Mutating a minibinder against a DUF72 domain-containing protein

The target was a DUF72 domain-containing protein from Campylobacterota.

Target sequence: MIYIGTAGWSIPKEYAHLFPKEGTHLERYAHIFNITEINKTFYQLPRATTLQKWSKSTPDHFRFSVKLHRSFTHFHKLRSTENLHEFIERMQNLGDKWLALLIQLPPKLTFEAETATPFFSTLRSIYQGHIALEARNETWLEVKEVLQQFNISLVAADPPRFEGNNKPHFYTDLVYYRLHGSPKMYYSKYDEEFLKQIAKNIMRLKAKDTLVIFDNTASGAAIANAYELRQIIASLQSNESNR

Starting binder sequence: SSSSFSSFRSPKAREIIREIERRIDSFSPKRAEKFRNVLKIIEQDEDLTEDDLAEYQNFLRQEKRESEGDDDDDDDEDEINKLVLRAYREALSQ

Backbone model:
Amino acid sequence: MIYIGTAGWSIPKEYAHLFPKEGTHLERYAHIFNITEINKTFYQLPRATTLQKWSKSTPDHFRFSVKLHRSFTHFHKLRSTENLHEFIERMQNLGDKWLALLIQLPPKLTFEAETATPFFSTLRSIYQGHIALEARNETWLEVKEVLQQFNISLVAADPPRFEGNNKPHFYTDLVYYRLHGSPKMYYSKYDEEFLKQIAKNIMRLKAKDTLVIFDNTASGAAIANAYELRQIIASLQSNESNR
Amino acid sequence: SSSSFSSFRSPKAREIIREIERRIDSFSPKRAEKFRNVLKIIEQDEDLTEDDLAEYQNFLRQEKRESEGDDDDDDDEDEINKLVLRAYREALSQ
């Protein structure tokens, strides 16, 4: 299944005509896209009732990816699982629409088995869905066996922070792209040739689930890029021969 | 035996943080929590980067757009968020 969307569900005025006029921002967004990445969870834990509202107000096929709170990754640097059960339990209020957990790491956090293994082991004891890890340090490319043990895919992130970071070098049942905008991170719109190359790679890999999240939201480019990529993928799918 | 260098933000950063704390003191605990969380980041995270600031600015822009059409709290929180960004920049410049 291919899921294409943005970080958050803001609809810039210049693209509002692509969406229904009625409904909440999330309801309008979900008429066009089949996924969003919830990034506010990086800074705060939403109320159970808020999460239930998001789940109920979207179509049955709509899915959420959830960014893990920064306290686990940036403050504790994977050394503490305190409150992890509370976070996971809270996010279960998304119900069956919770597709993936995104774990974004800070650039100085290298892989250390004595730190990472207990964290991933505890996480897997309470969460069974997809996990995608956005490494900002290349040591995580070297630990494929550990990631496989815990069923964790590496995020393909653009722009890359290290060689290979923007390619799906290792994945399980999930391929996960995060497209932050290049050359100006969070701002720059991707051109058609870039989007065509991503689409070709998605169609070749044929992962069980593929998530493409545009995070270039600062200037409104993410909505445009997600919309364009969806059209390119649909075109490629309609051109595939019967098998 | 000295305190961590990052535990003692510049006088300018600390002044901005105190102003934020004064403004949120009258908020309900739930309304104040998000501001207290980011202040903790600014005060305690020794590894703050320009990327962390850029990500937080992007988050604030998304929050404002997603709450568009919601009312009164936005104006007060916009002013507090400006102070938060100033404190964040001061912490990075140390």
């Amino acid at each position: 299944m291919i899921y294409i969307g943005t970080a958050g569900w803001s609809i810039p005025k210049e693209y509002a005509h692509l969406f229904p006029k009625e409904g909440t921002h999330l309801e309008r967004y979900a008429h066009i896209f089949n996924i969003t990445e919830i990034n506010k969870t990086f800074y705060q834990l939403p109320r159970a009732t808020t999460l239930q509202k998001w789940s109920k107000s979207t179509p049955d096929h709509f899915r959420f990816s959830v960014k893990l709170h920064r306290s686990f990754t940036h403050f504790h640097k994977l050394r503490s699982t305190e409150n992890l059960h509370e976070f996971i339990e809270r996010m279960q209020n998304l119900g069956d629409k919770w597709l993936a957990l995104l774990i974004q790491l800070p650039p100085k956090l290298t892989f250390e088995a004595e730190t990472a293994t207990p964290f991933f082991s505890t996480l897997r004891s309470i969460y069974q869905g997809h996990i995608a890890l956005e490494a900002r340090n290349e040591t995580w490319l070297e630990v494929k066996e550990v990631l496989q043990q815990f069923n964790i895919s590496l995020v393909a992130a653009d722009p890359p922070r290290f060689e290979g970071n923007n390619k799906p070098h290792f994945y399980t049942d999930l391929v996960y792209y995060r497209l932050h905008g290049s050359p100006k991170m969070y701002y720059s719109k991707y051109d058609e040739e870039f989007l065509k190359q991503i689409a070709k790679n998605i169609m070749r890999l044929k992962a069980k689930d593929t998530l493409v999240i545009f995070d270039n939201t600062a200037s409104g480019a993410a909505i445009a890029n997600a919309y364009e990529l969806r059209q390119i993928i649909a075109s490629l799918q309609s051109n595939e021969s019967n098998r | 035996s000295s305190s961590s260098f990052s535990s003692f933000r510049s006088p300018k950063a600390r002044e901005i943080i105190r102003e934020i704390e004064r403004r949120i003191d009258s908020f309900s605990p739930k309304r104040a929590e998000k501001f207290r969380n980011v202040l903790k980041i600014i005060e305690q995270d020794e590894d703050l980067t320009e990327d962390d600031l850029a990500e937080y600015q992007n988050f604030l822009r998304q929050e404002k757009r997603e709450s568009e059409g919601d009312d009164d709290d936005d104006d007060d929180e916009d002013e507090i968020n400006k102070l938060v960004l100033r404190a964040y920049r001061e912490a990075l410049s140390q």

All structures and changes in binding described here were computed, not measured.

1. What mutating binder lysine 30 to arginine and aspartate 51 to glutamine did to predicted binding was leave it about the same. Arg30 stayed beside the like-charged target Arg47 but added packing there and a backbone hydrogen bond to target Gln44. Gln51 traded a salt bridge with target Arg161 for packing against target Met185. Gains and losses may have cancelled, and neither mutation was kept.

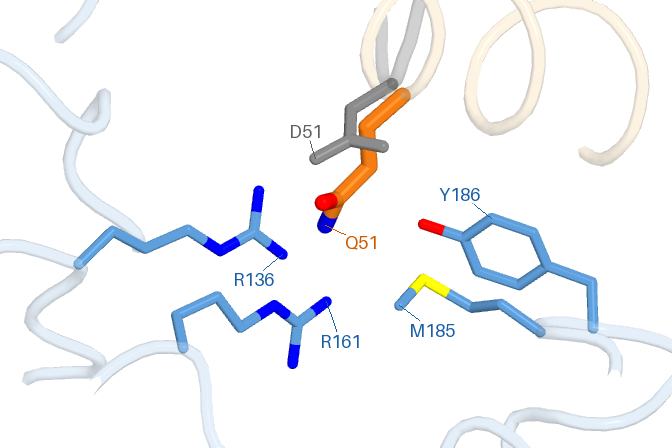
Aspartate 51 to glutamine near target Arg161 and Met185, with the old side chain gray, the new one orange and target residues blue. The close-ups each come from a single predicted structure, whose polar contacts are dashed; some don't hold up in repeat predictions, and the text doesn't count them.

2. The next variant changed aspartate 51 to glutamine and asparagine 58 to tryptophan. The prediction was much weaker binding, with no reliable placement of the binder. Asn58, in the binder's third helix, had lain against target Tyr186 and hydrogen-bonded to target Thr217 and the Ala218 backbone. Since Gln51 had been tolerated earlier, the bulky tryptophan was the likelier cause.

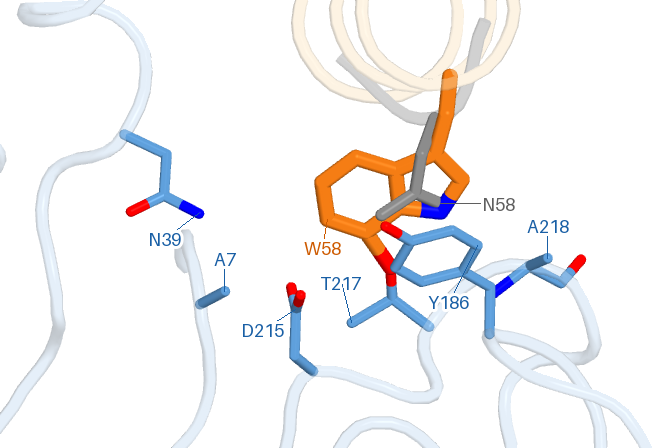
Asparagine 58 to tryptophan near target Tyr186, Thr217 and Ala218.

3. With isoleucine 41 changed to phenylalanine and glutamate 66 to glutamine, predicted affinity came out ahead of the running best. Ile41, in the second helix, had packed only against target Arg70, whereas the larger ring also reached target His74 and Phe75. Gln66 gave up a salt bridge with target Lys40 but hydrogen-bonded to the target's Ser10 backbone and His25, as well as the Trp9 backbone. Either change could have helped, and both were carried forward.

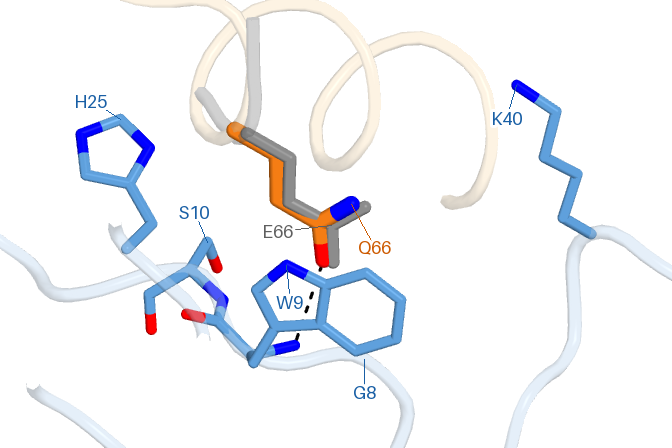
Glutamate 66 to glutamine near target Trp9, Ser10, His25 and Lys40.

4. Mutating lysine 30 to arginine, tyrosine 56 to aspartate, glutamate 63 to asparagine and glutamate 68 to proline was predicted to weaken binding greatly. Asp56 gained a salt bridge with target Arg70 but removed an aromatic ring from beside target Tyr43, and Asn63 lost the salt bridge with target Lys40. Arg30 still faced target Arg47, while Pro68 only grazed the target. The lost ring and charge pair were plausible causes, though neither was isolated.

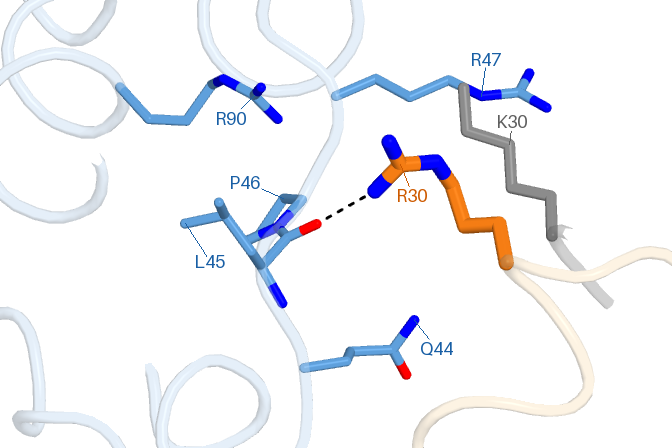
Lysine 30 to arginine near target Gln44 and Arg47.

5. Another variant changed alanine 54 to serine and glutamine 62 to lysine. The prediction was reduced binding. Ser54 still lay against target Tyr186, and Lys62 kept its contact with target Thr217 while adding a salt bridge to target Asp215. Binder Gln66 lost its hydrogen bond to target His25, but the contacts did not clearly explain the decline.

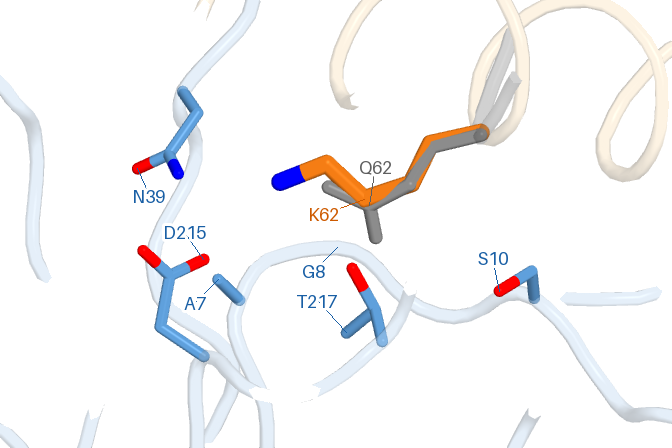
Glutamine 62 to lysine near target Asp215 and Thr217.

6. With aspartate 51 changed to tryptophan and asparagine 58 to tyrosine, predicted affinity fell far behind the running best. No trustworthy complex emerged. Aromatic rings had replaced both the partner of target Arg161 and the small amide bonded to target Thr217. Together with variant 2, this suggested that position 58 had little room for a ring, although Trp51 may have contributed.

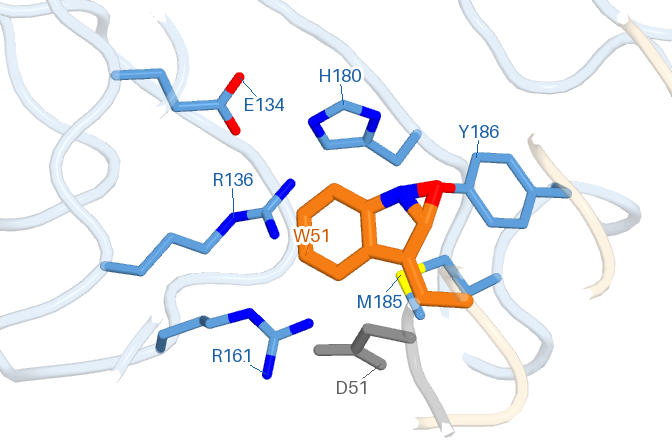
Aspartate 51 to tryptophan near target Arg136, Arg161 and Tyr186.

7. Mutating phenylalanine 41 to tyrosine, aspartate 51 to tyrosine, aspartate 52 to proline and glutamine 66 to asparagine sharply weakened predicted binding. The binder's position was too uncertain for contacts to be read. Proline could have disturbed the third helix, Tyr51 lacked the charge to pair with target Arg161, and the shorter Asn66 may have fallen short of the target backbone at Trp9 and Ser10.

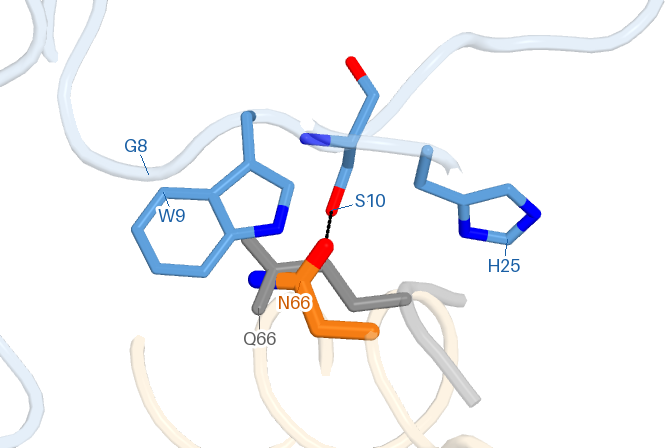
Glutamine 66 to asparagine near target Trp9, Ser10 and His25.

8. Next, phenylalanine 41 was changed to methionine and glutamate 68 to serine. The prediction was weaker binding. Met41 kept the contact with target Arg70 but lost target His74 and Phe75, while loop position 68 only brushed target His25 before and after. This pointed to the value of a flat ring against the two target rings.

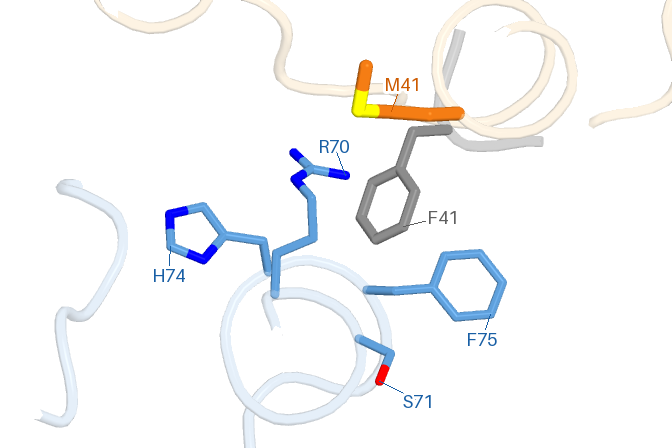
Phenylalanine 41 to methionine near target Arg70, His74 and Phe75.

9. With aspartate 47 changed to leucine and glutamate 63 to glutamine, predicted affinity came out far behind the running best. Asp47, in a binder loop, had formed salt bridges with target Lys77 and Lys108, but leucine merely rested against Lys77. Gln63 lost the salt bridge with target Lys40. Removing two acids from opposite these lysines probably explained the drop.

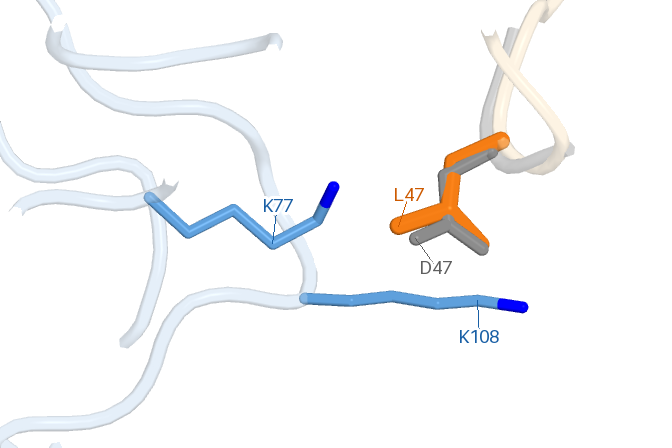
Aspartate 47 to leucine near target Lys77 and Lys108.

10. Mutating lysine 30 to serine and serine 67 to arginine strengthened predicted binding. Ser30 removed a positive charge from beside target Arg47, plausibly relieving repulsion. Arg67, like the serine before it, made only slight contact with target His25, although neighbouring binder Glu68 gained a hydrogen bond to that histidine. Both mutations entered the running best, their separate effects unknown.

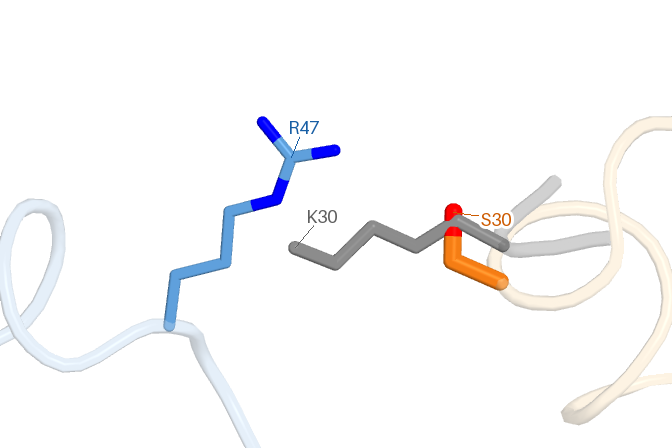
Lysine 30 to serine near target Arg47.

11. The following variant changed arginine 65 to lysine and glutamine 66 to phenylalanine. The prediction was greatly reduced binding. Arg65 had hydrogen-bonded to the target backbone at Thr217 and Ala218, which lysine hardly reached. Phe66 packed against target Trp9, Ser10 and His25 but lost glutamine's hydrogen bonds. Packing alone apparently could not replace these polar contacts.

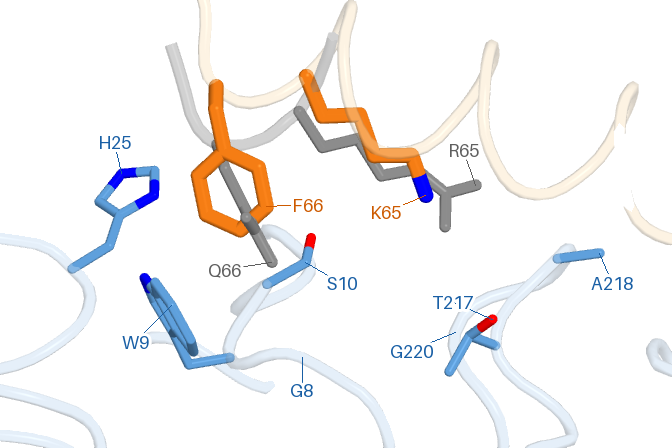
Arginine 65 to lysine and glutamine 66 to phenylalanine near target Trp9, Ser10, Thr217 and Ala218.

12. With lysine 34 changed to phenylalanine and valine 38 to glutamine, predicted affinity came out about even with the running best. Phe34 extended its packing from target Gln44 to Tyr43, and Gln38 hydrogen-bonded to target Arg70 instead of packing against it. Contacts lost with target Tyr186 and Ala218 may have offset these gains. Neither mutation was kept.

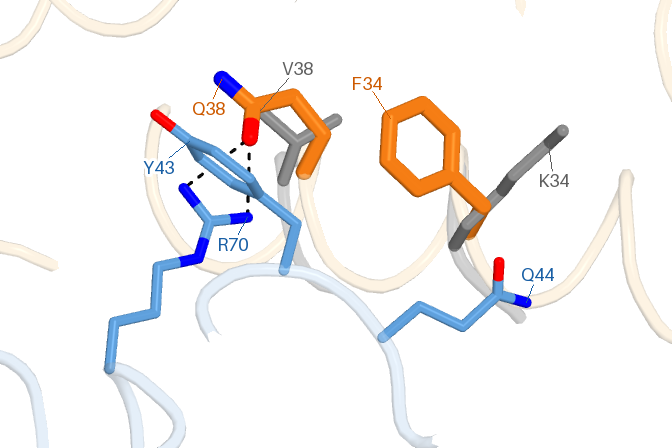
Lysine 34 to phenylalanine and valine 38 to glutamine near target Tyr43, Gln44 and Arg70.

13. Mutating lysine 34 to phenylalanine and asparagine 37 to glutamate left predicted binding essentially as it was. Phe34 again reached target Tyr43, while Glu37, like the asparagine, only skimmed the target and formed no salt bridge with target Arg70. The added ring seemed tolerated but gave no evident advantage, and the running best stood.

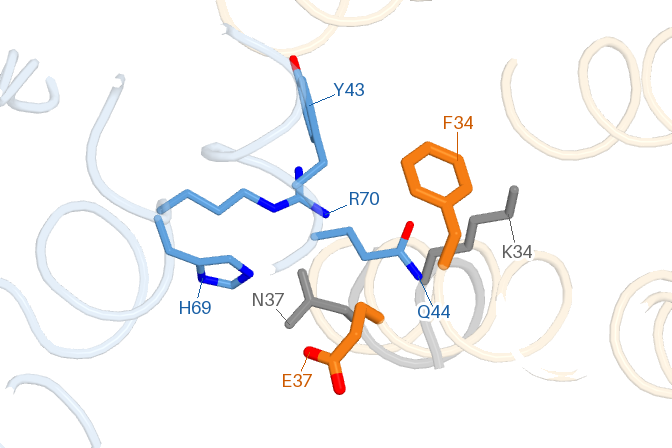
Lysine 34 to phenylalanine and asparagine 37 to glutamate near target Tyr43, Gln44 and Arg70.

14. A further variant changed aspartate 47 to arginine, phenylalanine 59 to tyrosine, glutamate 63 to methionine and arginine 67 to serine. The prediction was much weaker binding. Binder Arg47 gained contacts with target Phe75 but replaced two salt bridges with a like charge beside target Lys77. Met63 lost the salt bridge with target Lys40. Tyr59 packed as before and Ser67 lost only a faint contact, so the missing acids were the likelier cause, as in variant 9.

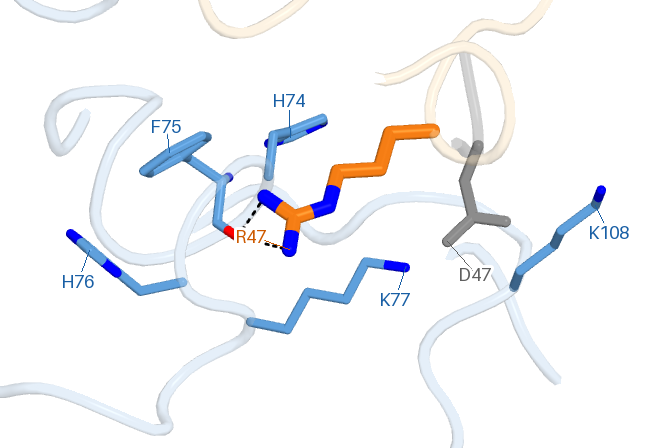
Aspartate 47 to arginine near target Phe75, Lys77 and Lys108.

15. With alanine 32 changed to glutamine, lysine 34 to phenylalanine, aspartate 45 to asparagine and arginine 61 to alanine, predicted affinity came out ahead of the running best. Gln32 had no stable target contact, and Phe34 again reached target Tyr43. Asn45 held target Lys77 by a hydrogen bond in place of a salt bridge, and Ala61 gave up a hydrogen bond to target Tyr187. Binder Asp51 gained a salt bridge with target Arg136. The contacts did not single out a cause, and all four mutations were carried forward.

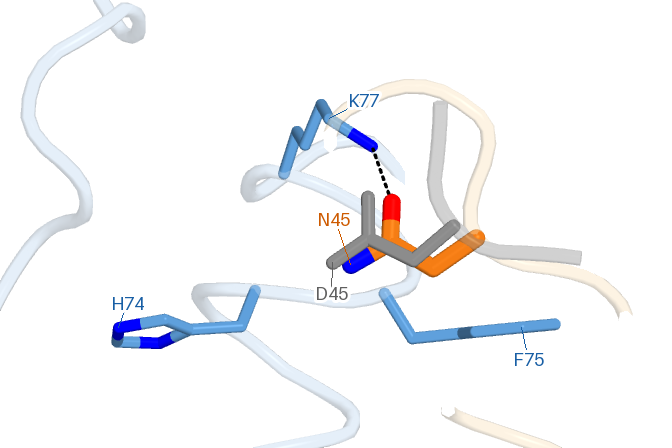
Aspartate 45 to asparagine near target His74, Phe75 and Lys77.

16. Mutating phenylalanine 41 to methionine and arginine 65 to glutamate weakened predicted binding. Met41 touched target Tyr43 and Arg70 but again lost target His74 and Phe75. Glu65 stayed against target Ser10 but could not donate arginine's hydrogen bonds to the target backbone at Thr217 and Ala218. Both losses echoed variants 8 and 11.

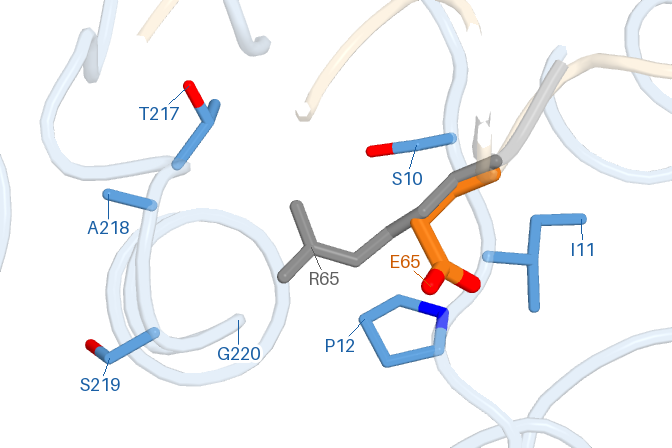
Arginine 65 to glutamate near target Ser10, Thr217 and Ala218.

17. Serine 30 was then changed to lysine, aspartate 51 to glutamate, asparagine 58 to glutamine and glutamine 66 to glutamate. The prediction was reduced binding. Lys30 restored the like charge beside target Arg47, and Gln58 lost the hydrogen bond to the target's Ala218 backbone. Glu66 regained the salt bridge with target Lys40 but lost target His25. Glu51 kept both salt bridges, so the other three mutations seemed more likely responsible.

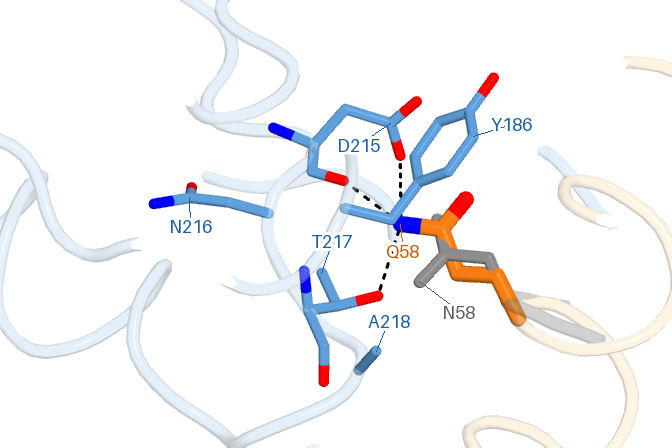
Asparagine 58 to glutamine near target Tyr186, Asp215, Thr217 and Ala218.

The best design overall was variant 15, which accumulated the mutations of variants 3, 10 and 15. It was predicted to bind far better than the starting design, with a confidently modelled interface.

Final binder sequence: SSSSFSSFRSPKAREIIREIERRIDSFSPSRQEFFRNVLKFIEQNEDLTEDDLAEYQNFLAQEKRQREGDDDDDDDEDEINKLVLRAYREALSQ

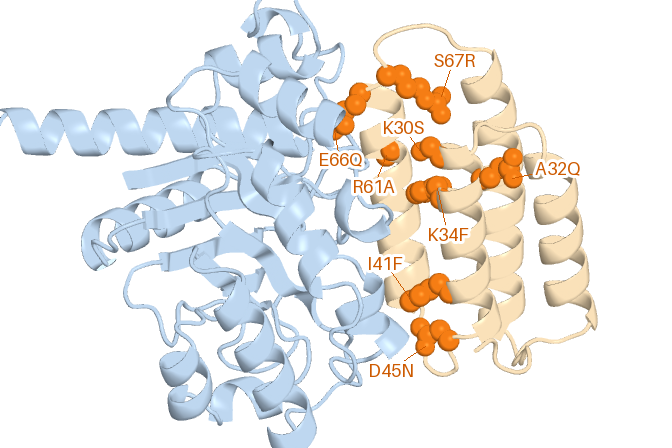
The final complex, with the target pale blue, the binder pale orange and side chains that differ from the start as orange spheres.

Against this target, the predictions favored a binder whose third helix supplied hydrogen bonds: a small amide at 58 and glutamine at 62 for the target's Asp215 to Ala218 loop, arginine at 65 for that loop's backbone, and glutamine at 66 for target Trp9 and His25. They favored acids at 47 and 63, facing target Lys77 and Lys40, while the acid at 51, facing target Arg136 and Arg161, appeared more replaceable. Phenylalanine at 41 suited target Arg70, His74 and Phe75, aromatic rings at 56 and 59 covered target Tyr43, and a small neutral residue at 30 suited the neighbourhood of target Arg47.

Because mutations always came in groups, these preferences remained inferences. The predictions argued for avoiding bulky rings at 58, loss of the acids at 47 and 63, methionine at 41, positive charge at 30 or 47, and side chains at 65 and 66 that gave up hydrogen bonds to the target backbone.